A binder for this site on large ribosomal subunit protein uL18 has to cover the face of a β-sheet and its flanking loops, where aromatic and aliphatic side chains lie among polar ones. The chemical problem is to bury the greasy surface without stranding the hydrogen-bonding groups beside it. All structures and binding effects described here were model predictions, and experiments might show otherwise.

Target sequence: MKKKIARIKRATKTRKKIRTLNISKLLIHRTSKHIYAQIISPDCSYVLASASTLEKKIMSILKNSGNKKAAEIIGKKIAERALNKNITKIAFDRSGFKYHGRVKALAEAARKFGLNF

Starting design, a 63-residue minibinder: GPMTLVEQALEDFREMMEREESRKIKRHLYSTFMEFLADVAESEEEFREAARELFEIFEELIQ

Modelled complex:
């Protein structure tokens, strides 16, 4: 049991090293009610752009903030905001979430609207 | 009753801080959620109280 936990912790540490690569990063988090996206600078010192279903202007056009349609809207929005800052190439960081559902919907929309990853 | 947007933000922030392992990313979450609170709070008093709670959660979980 404890040996498996130590191996998982080591694998997580290796993933953190990969996250320090010298390109901008797209971080995604989701909860039962909301989805959040951030573009982080290559050295991880600054948030360059963000988008979330928590934003009032985005909430005003959504019927439900916790579904795939909302995730698509956030993916489009974060791509637009990143492009406005001349950011196109990013490393996708799903923050431990599986690549399916809302996470996948956001990522595919972000690609469709101009992010390269 | 239903949770306010401020309450939803604070609950989500706690969950995300508990899951995140990177101290740098935790600091980014903190700054970003402060901006969310400023956007969704309906009064200056609500914002100040929410900001204080955000800081308390951050202080608890930044380790």
């Amino acid at each position: 049991m404890k040996k498996k936990i130590a191996r998982i912790k080591r694998a997580t540490k290796t993933r953190k090293k990969i996250r320090t690569l010298n390109i901008s990063k797209l971080l995604i988090h989701r909860t039962s009610k909301h989805i959040y996206a951030q573009i982080i600078s290559p050295d991880c010192s600054y948030v360059l752009a963000s988008a979330s279903t928590l934003e009032k202007k985005i909430m005003s056009i959504l019927k439900n903030s916790g579904n795939k349609k909302a995730a698509e809207i956030i993916g489009k929005k974060i791509a637009e905001r990143a492009l406005n800052k001349n950011i196109t190439k990013i490393a996708f960081d799903r923050s431990g979430f599986k690549y399916h559902g809302r996470v996948k919907a956001l990522a595919e929309a972000a690609r469709k609207f101009g992010l390269n990853f | 009753g239903p949770m306010t947007l401020v309450e939803q933000a604070l609950e989500d922030f706690r969950e995300m801080m508990e899951r995140e392992e990177s101290r740098k990313i935790k600091r980014h979450l903190y700054s970003t959620f402060m901006e969310f609170l400023a956007d969704v709070a309906e009064s200056e008093e609500e914002f100040r109280e929410a900001a204080r709670e955000l800081f308390e959660i951050f202080e608890e979980l930044i380790q």

The binder met the site with two helices. The first reached target Thr31, Lys33, His34 and Tyr36, while the second ran across the sheet from target Asp43 to Lys56.

The first variant changed binder serine 31 to threonine, at a second-helix position with no steady target contact. Predicted binding was essentially unchanged. Threonine found no partner either, and the starting design remained the best so far.

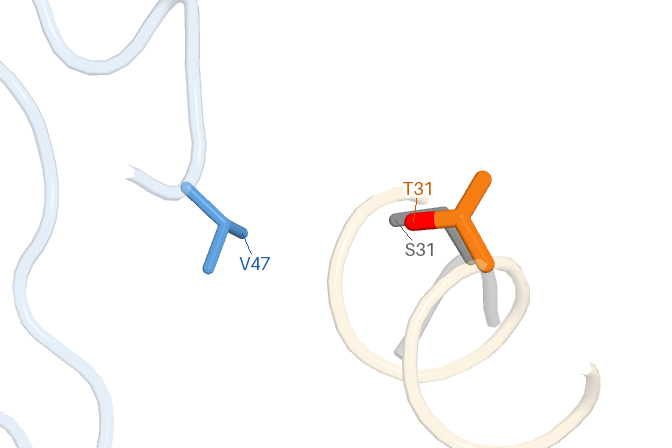
Serine 31 to threonine near target Val47, with the old side chain gray, the new one orange and target residues blue. In every panel, a dashed line is a polar contact in that particular model; the description keeps to bonds found in a majority of the models.

Binder Phe36, in the second helix, rested against target Tyr36, Ser52 and Leu54. Swapping phenylalanine 36 to tyrosine was computed to be strongly unfavorable. The model could no longer place the binder with confidence, perhaps because the added hydroxyl had neither room nor a partner in this patch.

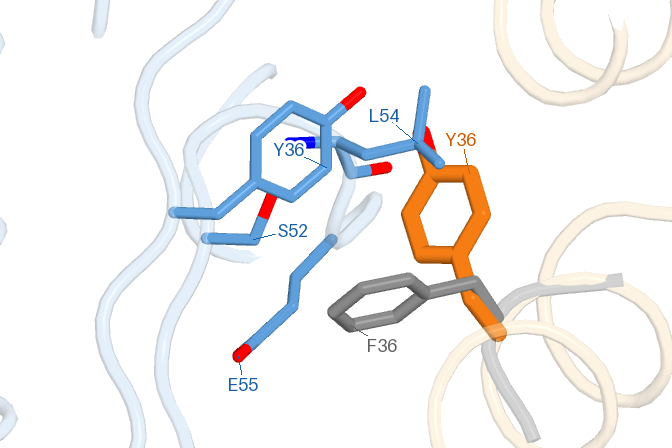
Phenylalanine 36 to tyrosine, overlaid on the earlier pose, with target Tyr36, Ser52, Leu54 and Glu55.

At the same position, binder phenylalanine 36 to isoleucine was predicted to boost binding greatly, and this variant became the best design so far. Isoleucine kept target Tyr36 and Leu54 but gave up Ser52. Binder Leu5 reached target Met59, while binder Ala9 left Leu54 and Val40 left Lys56. A compact hydrocarbon probably let the helices settle better than a ring had.

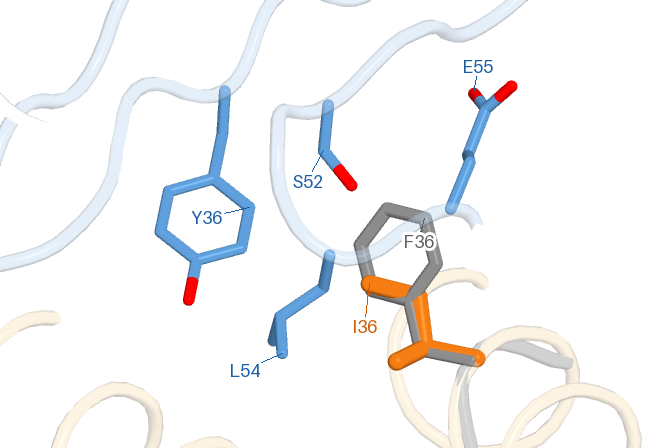
Phenylalanine 36 to isoleucine, with target Tyr36, Ser52, Leu54 and Glu55.

Binder aspartate 12 to serine altered a first-helix residue that lay against target Thr31 and Tyr36 and hydrogen-bonded to both. By the model, the variant was far less likely to bind. No reliable pose emerged. A carboxylate can accept hydrogen bonds from neighboring hydroxyls simultaneously, and serine was presumably too short to bridge them.

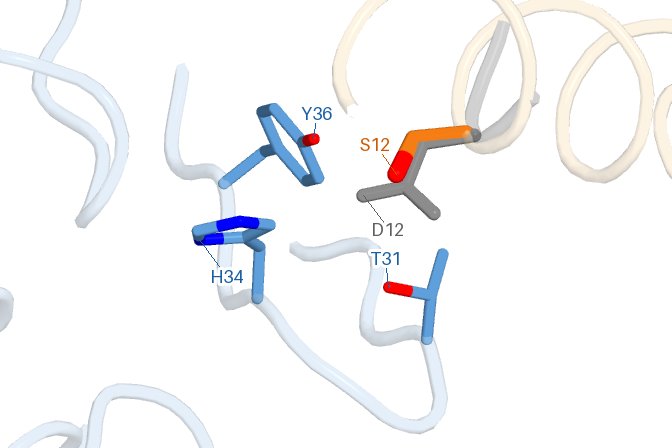
Aspartate 12 to serine, overlaid on the earlier pose, with target Thr31, His34 and Tyr36.

In the loop between the helices, binder Glu20 only grazed target His29. Changing glutamate 20 to threonine was predicted to diminish binding sharply, leaving the binder's placement uncertain. So faint a contact did not explain the loss, though a β-branched residue may have distorted the loop.

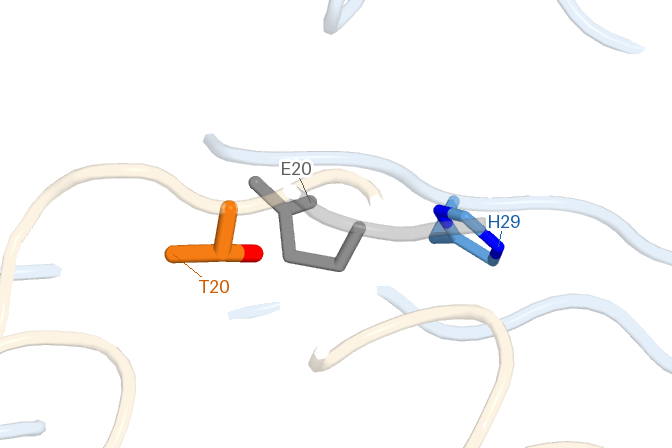
Glutamate 20 to threonine, with target His29.

Binder leucine 29 to isoleucine rearranged a second-helix side chain that brushed target His29 and Gln38. The computed effect was neutral. Isoleucine sat more closely against His29, apparently to no net benefit, and leucine stayed.

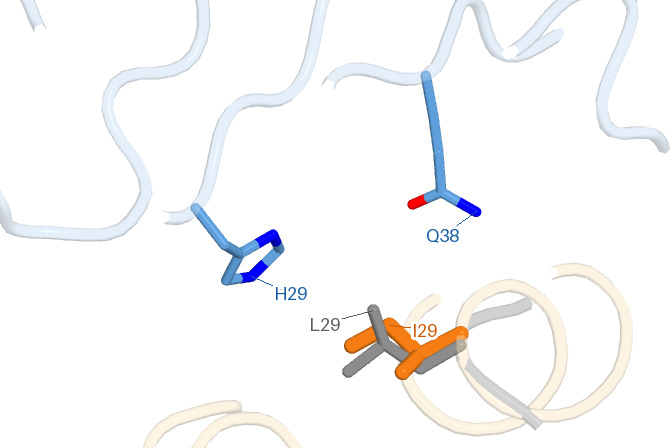
Leucine 29 to isoleucine, with target His29 and Gln38.

A turn farther along, binder Thr32 hydrogen-bonded to target Gln38. The swap of threonine 32 to asparagine was computed to be unfavorable. Asparagine leaned on Gln38 and bonded to target Ser50 instead. Binder Glu20 and Glu21 gained polar contacts with target Arg15 and Thr12, respectively, but binder Lys24 lost its bond to the backbone of target Asp43. The new links evidently did not make up for the original ones.

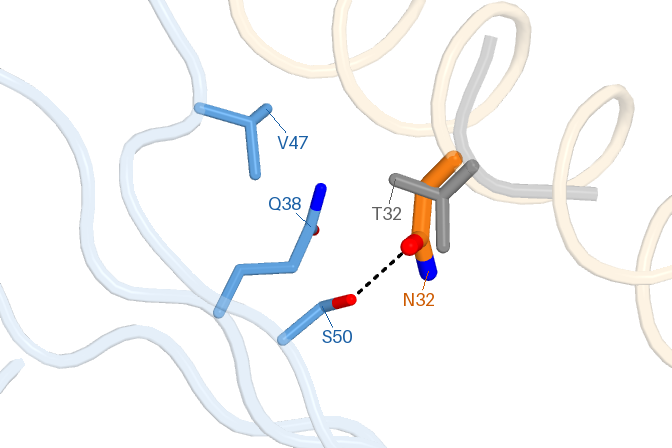
Threonine 32 to asparagine, with target Gln38, Val47 and Ser50.

Binder phenylalanine 33 to leucine replaced a second-helix ring that pressed on target Tyr36. The model rated this variant more likely to bind, making it the best design so far. Leucine still touched Tyr36, while target His29 gained a hydrogen bond from binder Glu20 and packing from binder Leu29. The smaller side chain may have allowed its neighbors a closer approach.

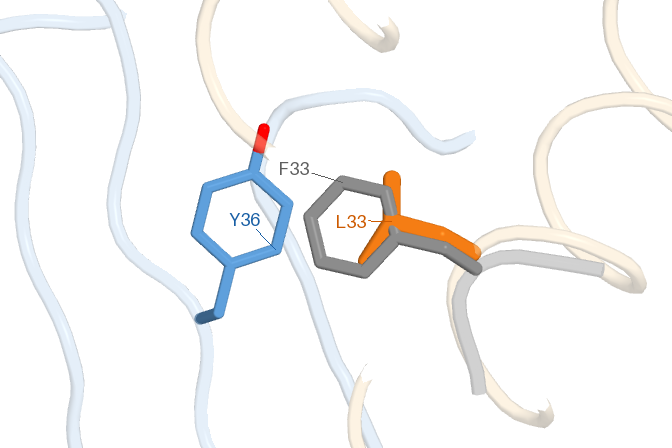
Phenylalanine 33 to leucine, with target Tyr36.

Binder Gln8, in the first helix, lay along target Lys33 and hydrogen-bonded to His34. Turning glutamine 8 to methionine was predicted to diminish binding severely. The complex had no dependable arrangement. Methionine is similar in length but lacks the amide, which suggested that the hydrogen bond mattered.

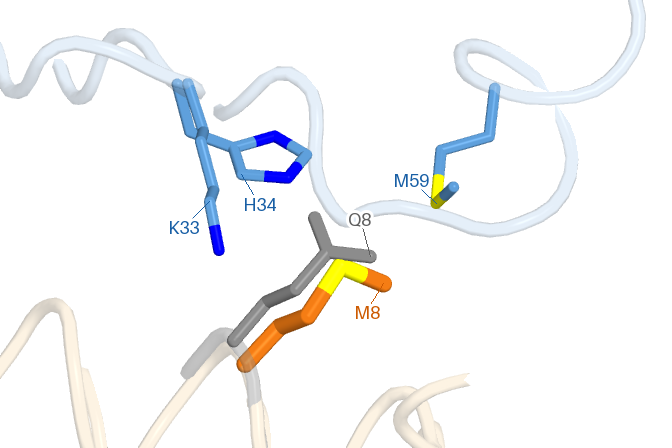
Glutamine 8 to methionine, with target Lys33, His34 and Met59.

Binder histidine 28 to threonine shortened a well-connected second-helix residue. The histidine touched target Ile40, Ser45, Tyr46 and Val47, bonded to the backbone of Cys44, and used its own backbone to bond to Gln38. The swap was computed to be favorable and was carried forward. Threonine gave up Cys44 and Ser45, kept the rest, and added a side-chain hydrogen bond to Gln38. Binder Ile25 now touched Cys44, although binder Glu20 lost its bond to target His29. A hydroxyl paired with a methyl probably suited this junction of amide and greasy side chains.

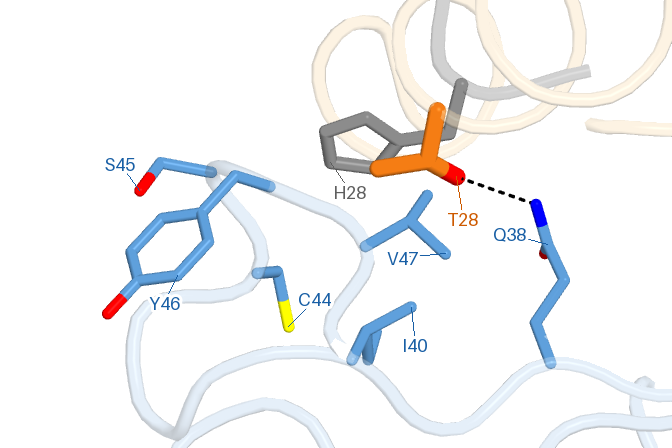
Histidine 28 to threonine, with target Gln38, Ile40, Cys44, Ser45, Tyr46 and Val47.

The next swap, binder isoleucine 36 to tyrosine, replaced the side chain nestled against target Tyr36 and Leu54. It left the design much less likely to bind, by the model. As with the earlier tyrosine, no convincing pose was found. The series of isoleucine, then phenylalanine, then tyrosine implied that this patch disfavored bulk, especially bulk with a polar tip.

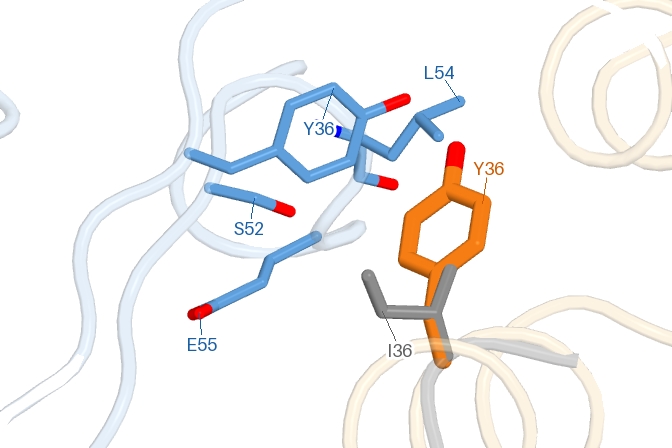
Isoleucine 36 to tyrosine, overlaid on the earlier pose, with target Tyr36, Ser52, Leu54 and Glu55.

Binder Glu15 leaned on target Thr31 from the first helix. Trimming glutamate 15 to alanine made no appreciable difference to predicted binding, and was not kept. The contact vanished, as did the side-chain bond from binder Thr28 to target Gln38, and binder Arg19 moved its bond from the backbone of target Arg30 to that of Ser95. None of these seemed decisive.

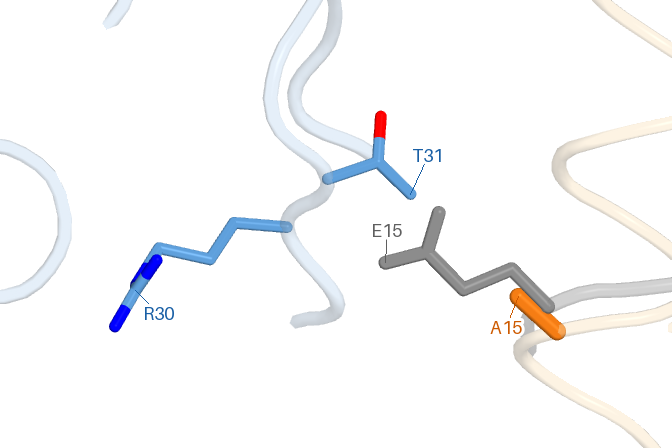
Glutamate 15 to alanine, with target Arg30 and Thr31.

Binder arginine 19 to isoleucine changed the first-helix residue that bonded to the backbone of target Arg30. The variant was about as likely to bind, by the model, and arginine stayed. Isoleucine made no lasting contact, but binder Glu20 regained its bond to target His29, possibly in compensation.

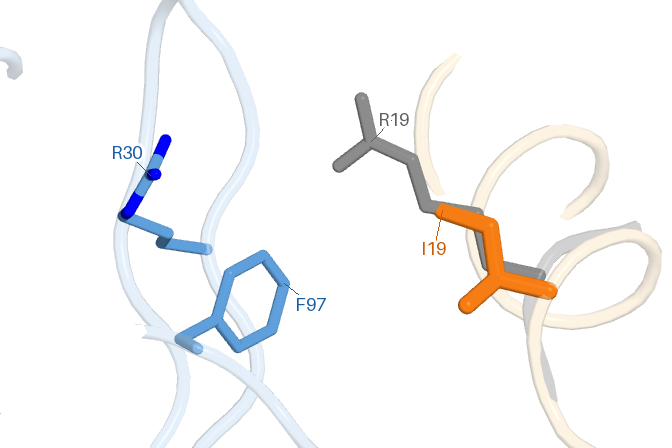
Arginine 19 to isoleucine, with target Arg30 and Phe97.

In the second helix, binder Glu35 scarcely reached target Ser50. Glutamate 35 to histidine was computed to be neutral and was set aside. Histidine did not engage the target, consistent with a position at the margin of the site.

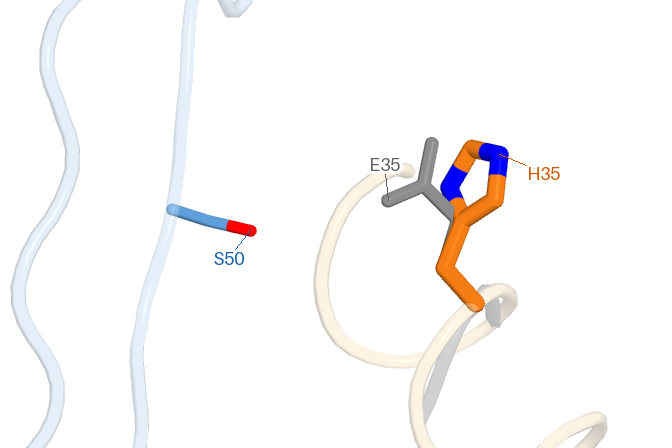
Glutamate 35 to histidine, with target Ser50.

Binder aspartate 39 to glutamate lengthened a second-helix residue that packed on target Lys56, bonded to its backbone, and also bonded to it through the binder's backbone. Predicted binding held level, so aspartate remained. Glutamate kept only the bond to the Lys56 backbone. Binder Leu5 touched target Met59, while binder Ile25 left Cys44 and Thr28 lost its side-chain bond to Gln38. Either acid apparently sufficed here.

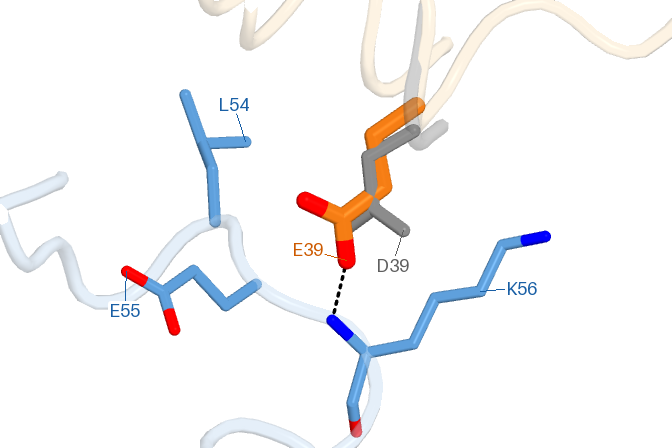
Aspartate 39 to glutamate, with target Leu54, Glu55 and Lys56.

Near the start of the first helix, binder Leu5 covered target Leu54. Leucine 5 to alanine was predicted neither to boost nor to diminish binding appreciably, and was not adopted. Alanine hardly reached Leu54, and binder Gln8 no longer packed on target Lys33, nor did binder Arg19 bond to Arg30. This peripheral packing seemed dispensable.

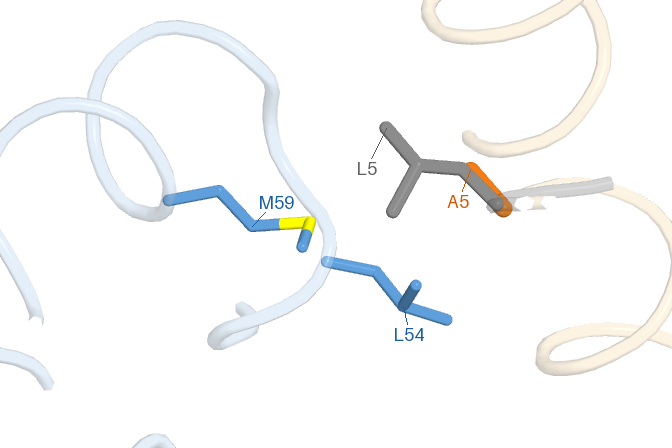
Leucine 5 to alanine, with target Leu54 and Met59.

The best design overall combined phenylalanine 36 to isoleucine, phenylalanine 33 to leucine and histidine 28 to threonine. By the model, it was far more likely to bind than the starting design, and its interface was predicted with confidence.

Final design: GPMTLVEQALEDFREMMEREESRKIKRTLYSTLMEILADVAESEEEFREAARELFEIFEELIQ

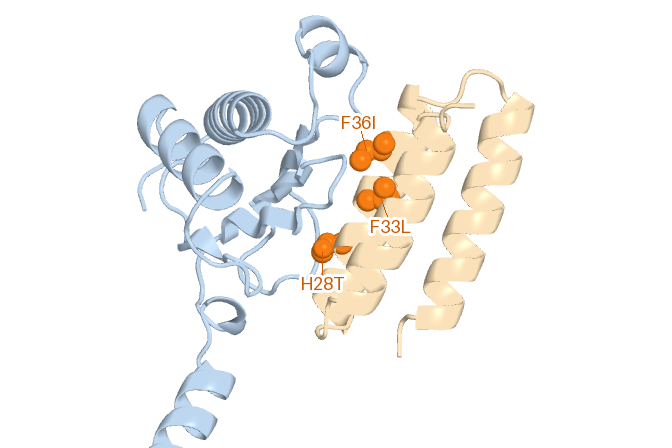
The whole final complex, with the target pale blue, the binder pale orange and the side chains that differ from the start as orange spheres.

The predictions favored compact side chains against the sheet and well-matched polar groups around them. Target Tyr36 and Leu54 were best served by the aliphatic binder residues Leu33 and Ile36, with binder Met16, never varied, also covering Tyr36. Binder Thr28 and Thr32 supplied small hydrogen-bonding groups to target Gln38, and Thr28 also packed on Ile40, Tyr46 and Val47. In the first helix, the model favored the carboxylate of Asp12 for target Thr31 and Tyr36, and the amide of Gln8 for target His34. Binder Glu20, which ended in a salt bridge with target Arg19, was worth keeping in the loop.

Binder positions 5, 15, 19, 29, 31, 35 and 39 tolerated the swaps tried. The predictions argued against rings at binder positions 28, 33 and 36, above all tyrosine at 36, against asparagine at 32 or threonine at 20, and against removing the amide at 8 or the carboxylate at 12.